Biochemist: The target is HypA from Bacillota, a hydrogenase maturation factor, and the binder is an antibody Fv.

Target sequence: MHEIGVVRQVLKTVENFAEENGLEKIDTIVLEIGDLSLVIPKYVEDIYNVIIKGTPFEFTKLKIEVVEGQGICRDCKRAFPIVKNEGYCPRCGKRNADVISGRDFLVKEVIVP

Starting design: VH: EVQLVQSGAEVKKPGESLKISCKGSGYSFTSYLIGWVRQMPGKGLEWMGIIDPSKSETRYSPSFQGQVTISADKSISTAYLQWSSLKASDTAMYYCARLRGSGMALYFDIWGQGTMVTVSS VL: DIQMTQSPSTLSASVGDRVTITCRASQSDDDSGAWYQQRPGKAPKLLIYKTSNLQSGVPSRFSGSGSGTEFTLTISSLQPDDFATYYCQHRGFFSPDITFGQGTKVEIK

Predicted structure:
Amino acid sequence: MHEIGVVRQVLKTVENFAEENGLEKIDTIVLEIGDLSLVIPKYVEDIYNVIIKGTPFEFTKLKIEVVEGQGICRDCKRAFPIVKNEGYCPRCGKRNADVISGRDFLVKEVIVP
Amino acid sequence: EVQLVQSGAEVKKPGESLKISCKGSGYSFTSYLIGWVRQMPGKGLEWMGIIDPSKSETRYSPSFQGQVTISADKSISTAYLQWSSLKASDTAMYYCARLRGSGMALYFDIWGQGTMVTVSS
Amino acid sequence: DIQMTQSPSTLSASVGDRVTITCRASQSDDDSGAWYQQRPGKAPKLLIYKTSNLQSGVPSRFSGSGSGTEFTLTISSLQPDDFATYYCQHRGFFSPDITFGQGTKVEIK
């Protein structure tokens, strides 16, 4: 996913939220990024800081929280963090897991002044 | 009714300091950004900078960075524009204006009446 | 770094005329065009935002249109109060600056 597209989607989501709730300013956007999403947090942050200038988000902070993607071992039936374990089940050592979370990003929280 | 009321006209000499004011009323002052705009005699509008009065966060136009100071006192719903040492080239009309967001842009929806600053020997 | 050029710089017209002012920007926008009116000796006043939205209290003879890099303000039937200077404003997608056009003065013929 292209990080410019991610930032545009995040800001559209927050803009819609602000409009629906009659909010004039947003203090902080909390963005959750799964580590299996292929979205690079540093690039998102850099692009965000460029795009918000001259917009209603001029002084709106972006807080990025990276979430560990989880897999479930088909053999052991146990959940484990995929990236930390390089896809190998820490119990049985096999690389035979289904991804169950961590492929997406979402606006977790919008903090108002 | 929503208003921005600016301080009165100023006649100054080069090298003097000056602080002009912009008082907001009829709305939640800290809910909006305030911008300052210069208009030199017979010329167009030039954006100088913006401030969020709630936290006194500012961003200046590159042309004005280091030339002026923008500040606010939210307790009295007032924004300020100030010079430490005026130059004759600072002779201009100065407007404050409220910025309202729509989509991905900011628009100057309410303007102060302007403050004429004349700097001459 | 957005550059904006208004045309014409000066326009002579009579009451009742249809007047069209064009603003060209160096970057494509996100539907962000705006128009301001400044009567002699007065503060500017917002007329149009988001390219075609009429600001509250602005007479319906004012309209805005355009897309991409070109925006137009139209006054369908010029009134005595409309002899003024008009400024455009535009935001390009990556533009950090808030920039006004150089202005178009509408004068009585």

Where is the site?

Structural biologist: It spans helical residues, including R8, L11, E15 and I51, and loops at L23–K25 and K53–F59. Numbering is sequential along each chain; H: and L: mark the antibody's heavy and light chains, and target residues have no prefix. All structures and binding changes here are computed, not measured.

Biochemist: Does H:S31W/T58L/G103I/A105V give the target a stronger partner than the starting design?

Structural biologist: No, a much weaker one is predicted. H:W31 gains contact with K25 and P113. In CDR-H3, H:I103 trades glycine's backbone hydrogen bond to E15 for packing on L11 and F57, while H:M104 loses L11 and T55. The added bulk may displace the methionine.

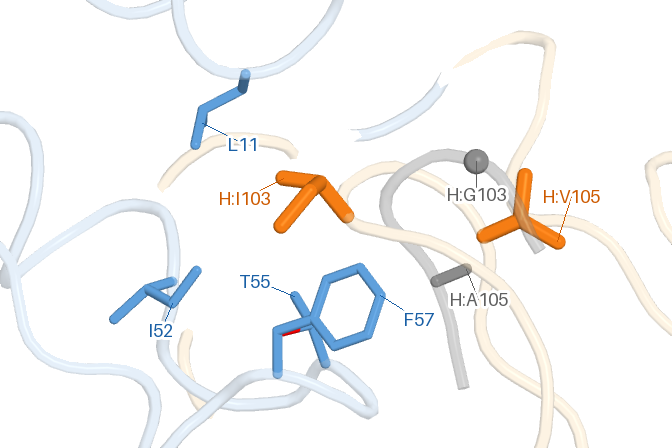
H:G103I/A105V near L11 and F57, with the old binder overlaid on the new pose; old side chains are gray, new ones orange and target residues blue. These views use one predicted model apiece and draw its polar contacts as dashes; the text follows the consensus of the predictions, so the two can differ.

Biochemist: Is binding enhanced by H:K55Y/M104I/L106Y with L:R91W?

Structural biologist: No, it is predicted to be greatly diminished, and no reliable pose emerges. Originally, H:K55 pairs with D27, H:M104 and H:L106 cover the G54–F57 stretch, and L:R91 hydrogen-bonds to the I51 and K53 backbone. Any of these substitutions could be responsible.

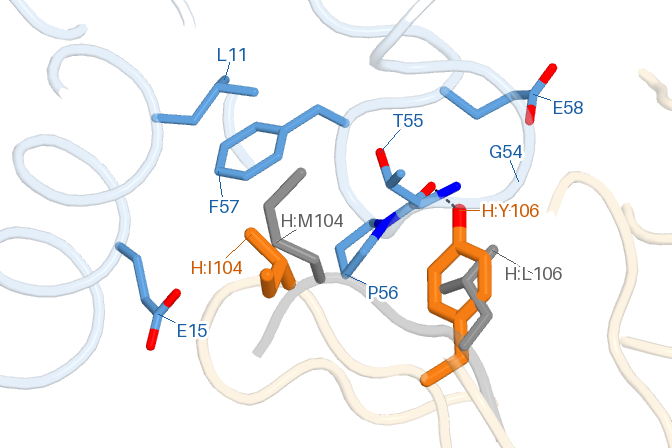
H:M104I/L106Y beside L11 and G54–E58.

Biochemist: What happens to binding with H:I50V/M104Y?

Structural biologist: It likely falls sharply. H:V50 keeps E58 and F59. H:Y104 retains L11 and hydrogen-bonds to the K12 backbone, but loses T55 and F57. I suspect flexible methionine fits between helix and loop better than a rigid ring.

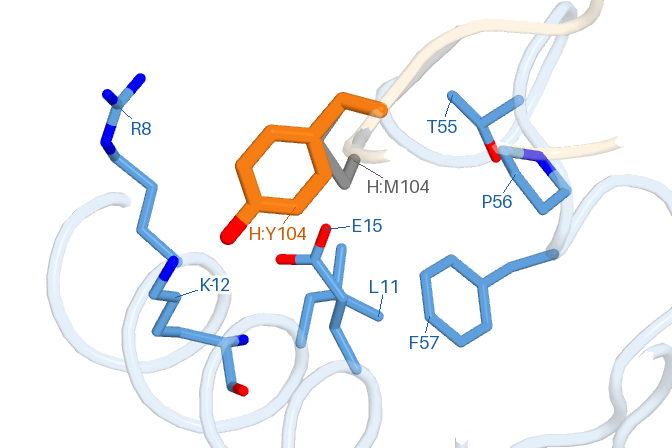
H:M104Y with L11, K12, T55 and F57.

Biochemist: Following H:E57N/G103A, how does the binder compare?

Structural biologist: It is predicted to bind far worse, with no dependable pose to inspect. Before mutation, H:E57 lies against F59 and the H:G103 backbone bonds to E15. The loop may need glycine's flexibility, but I cannot separate the mutations.

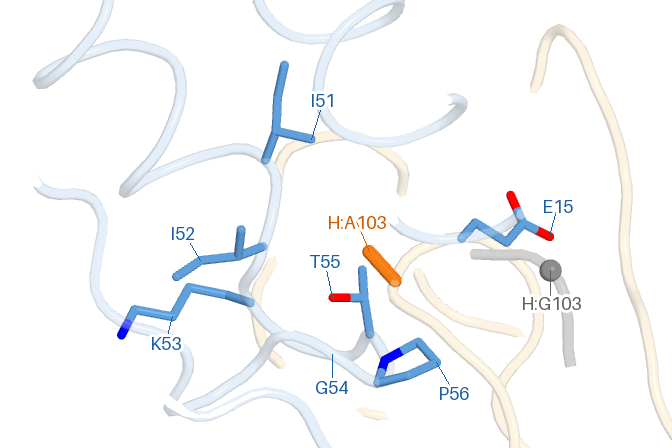
H:G103A overlaid on the earlier pose, near E15 and I51–P56.

Biochemist: What does H:L33I/R59W/S102K with L:F93W do to affinity?

Structural biologist: It lowers predicted affinity greatly and leaves the pose uncertain. Tryptophan cannot reproduce the H:R59 salt bridge to E58, which is one plausible cost. The mutations also alter H:L33 against F59 and L:F93 against R8 and I51.

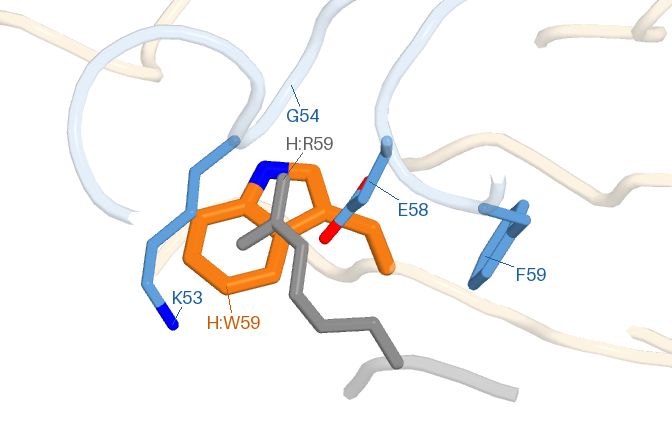
H:R59W beside K53, E58 and F59.

Biochemist: Does H:L33F/I50P/E57A/G101R make a stronger partner?

Structural biologist: Yes, a stronger one is predicted, and it becomes the working design. In CDR-H1, H:F33 reaches K25, P56 and E58 as well as leucine's partner, F59. H:R101 hydrogen-bonds with L23 and E24 and rests on P56, which glycine only grazes. H:P50 and H:A57 preserve the old contacts. The broad ring and long arginine plausibly fill unused space, though neither is tested alone.

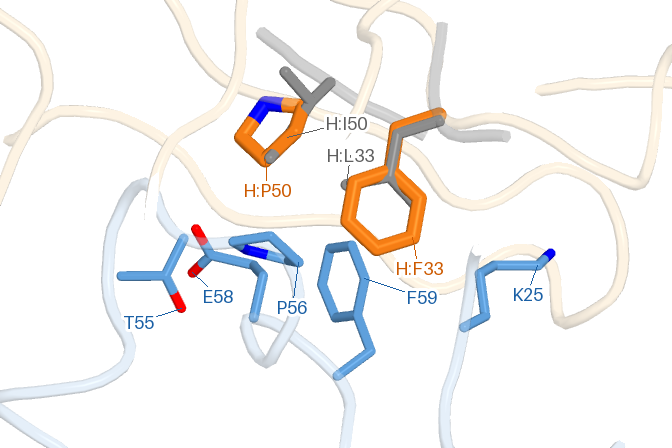
H:L33F/I50P with K25, P56, E58 and F59.

Biochemist: Is binding enhanced by adding H:A57V/R59K and L:F94P?

Structural biologist: No, the prediction is that it is much diminished. H:V57 still meets F59, and H:K59 keeps the E58 salt bridge but loses K53. In CDR-L3, L:P94 gives up phenylalanine's packing on I4 and I51 and only brushes V50. Uncovering that hydrophobic patch may be costly.

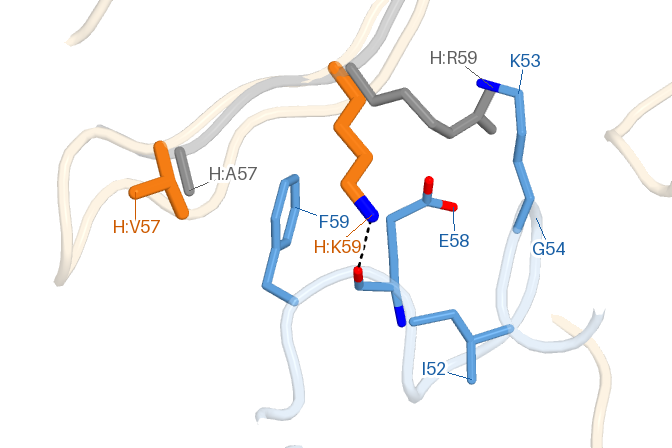
H:A57V/R59K near K53, E58 and F59.

Biochemist: What happens with L:R91K/F93I?

Structural biologist: Binding likely goes up, so both mutations enter the working design. L:K91 keeps the K53 backbone hydrogen bond and G54 contact but releases I51 and T55. L:I93 stays on I51 without phenylalanine's R8 contact, and L:F94 gains V50. Smaller neighbors may let that ring settle, although the contacts alone do not explain the gain.

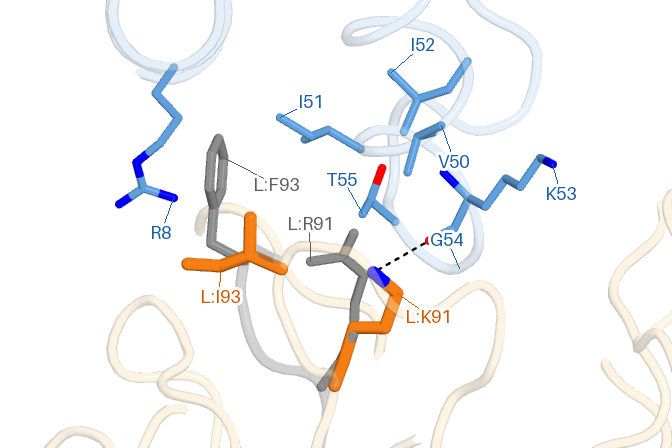
L:R91K/F93I with R8 and V50–T55.

Biochemist: Following H:G103V and L:K91W/F94Y/I98Y, how does it compare with the working design?

Structural biologist: It is expected to bind far worse. H:V103 makes a backbone hydrogen bond to E15, but L:W91 loses the bond to K53, L:Y94 slips off V50 and I51, and L:Y98 finds no lasting contact. Larger aromatics seem to fit this light-chain surface poorly.

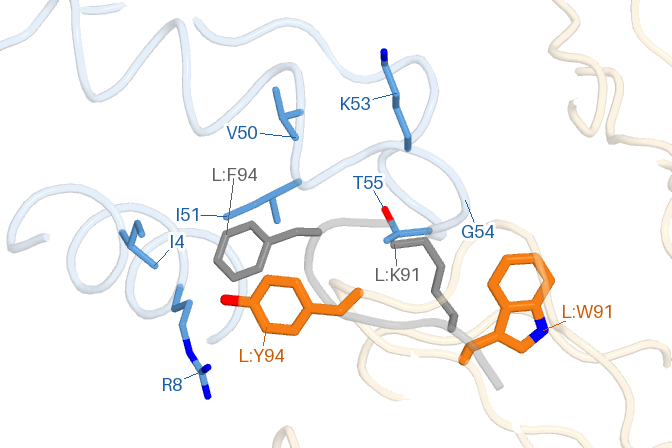
L:K91W/F94Y with I4, V50, I51 and K53.

Biochemist: What does H:R59P/G103S with L:I93T/F94Y do to affinity?

Structural biologist: Predicted affinity drops steeply, and the pose is unresolved. Proline removes the charge that pairs with E58, while threonine and tyrosine put hydroxyls where nonpolar side chains cover I51. Either could hurt, as could replacing H:G103.

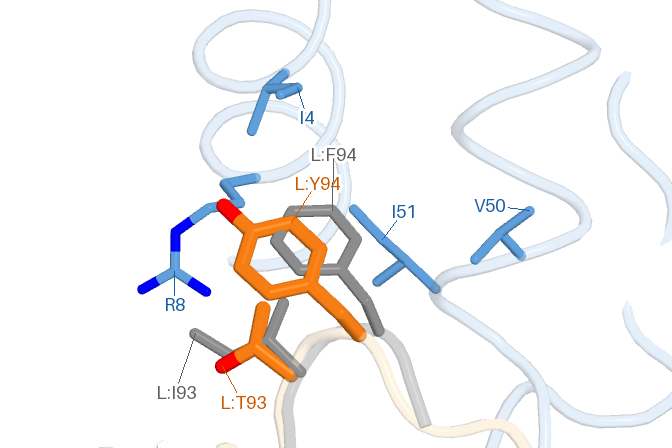
L:I93T/F94Y overlaid on the earlier pose, near I4, R8, V50 and I51.

Biochemist: Does H:S31D/L99M/Y107L give a stronger partner?

Structural biologist: Yes, it is predicted to, and this is the new working design. H:D31, like serine, only skims E24 and K25; H:M99 just reaches E24; and position 107 stays off the target. Elsewhere, H:F33 regains E58, H:W47 meets G54 and H:R59 meets F59, while H:R100 loses an E24 salt bridge. The benefit may be indirect, or reflect aspartate's attraction to K25.

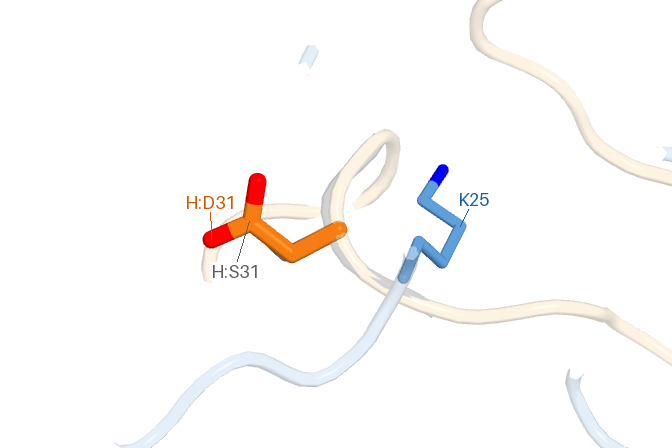
H:S31D beside K25.

Biochemist: Is binding enhanced by H:A57K/G103N/M104D with L:I93P?

Structural biologist: No, modelled binding is greatly diminished. H:K57 and L:P93 keep their predecessors' contacts, and H:N103 leans on E15. H:D104 abandons L11, T55 and F57 and, despite a backbone hydrogen bond, sets its negative charge beside E15. L:F94 also loses V50 and I51. Repulsion and lost hydrophobic contact are plausible causes.

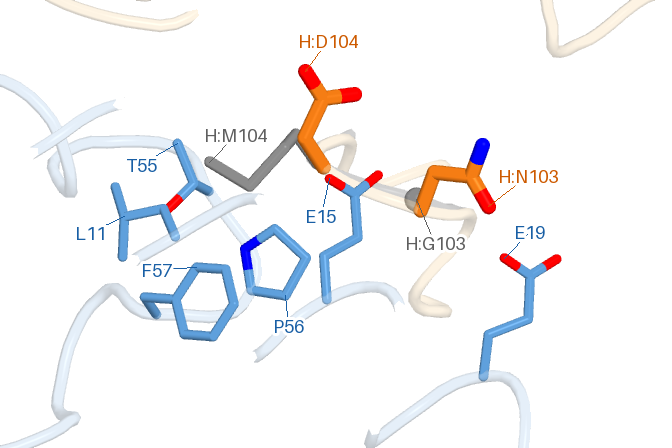
H:G103N/M104D with L11, E15, T55 and F57.

Biochemist: What happens with H:L106Y and L:S95R?

Structural biologist: Binding likely goes down a long way. H:Y106 keeps T55 and P56, adding G54 and a hydrogen bond to the T55 backbone. However, H:F33 loses P56 and E58, and H:W47 loses G54, so the ring may crowd its neighbors. L:R95, like serine, hardly reaches K53.

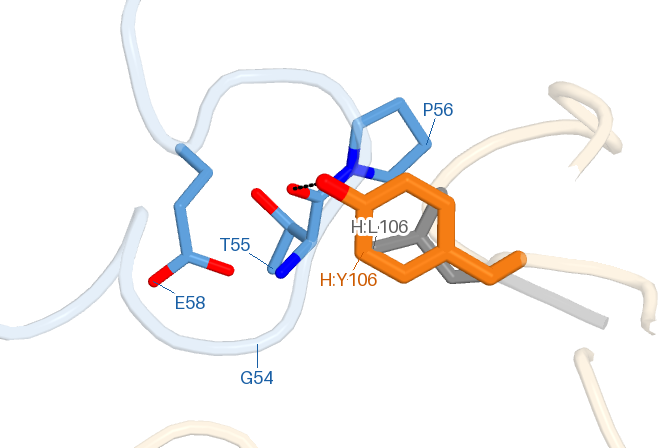
H:L106Y against G54, T55, P56 and E58.

Biochemist: Following H:M99L and L:S95R, how does it compare?

Structural biologist: It is predicted to bind comparably, and the working design stands. Both positions remain marginal, near E24 and K53 respectively, though H:W47 loses G54. This suggests methionine is dispensable at H:99, and points to H:L106Y as the likelier problem in the previous variant.

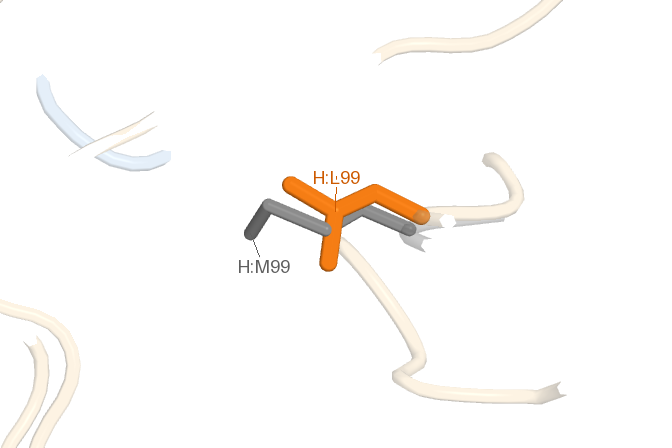
H:M99L, with no target residue close enough to draw.

Biochemist: Which design is best overall?

Structural biologist: The one carrying H:S31D/L33F/I50P/E57A/L99M/G101R/Y107L and L:R91K/F93I. It is predicted to bind far better than the starting design, with a confidently modelled interface.

Final design: VH: EVQLVQSGAEVKKPGESLKISCKGSGYSFTDYFIGWVRQMPGKGLEWMGPIDPSKSATRYSPSFQGQVTISADKSISTAYLQWSSLKASDTAMYYCARMRRSGMALLFDIWGQGTMVTVSS VL: DIQMTQSPSTLSASVGDRVTITCRASQSDDDSGAWYQQRPGKAPKLLIYKTSNLQSGVPSRFSGSGSGTEFTLTISSLQPDDFATYYCQHKGIFSPDITFGQGTKVEIK

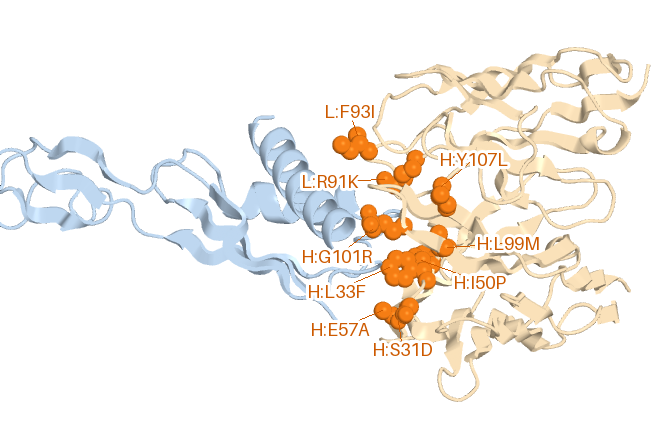
The final complex, with the target pale blue, the binder pale orange and side chains that differ from the start as orange spheres.

Biochemist: So what does this target want from a binder?

Structural biologist: The predictions favor close packing along K53–F59, with an aromatic at H:33, compact residues at H:50 and H:57, and leucine at H:106. Flexible, nonpolar H:M104 links that loop to L11, while L:I93 and L:F94 cover the hydrophobic patch around I51.

They also favor complementary polar groups: H:D52 for K25, H:K55 for D27, H:R59 for E58, H:R101 for E15 and E19, and L:K91 for the K53 backbone.

They disfavor tyrosine or aspartate at H:104, tyrosine at H:106, tryptophan at L:91, and replacing L:F94 or H:G103. Every variant changes several residues, so these are inferences about individual positions. An extra hydrogen bond seems to be poor compensation when the surrounding packing is lost.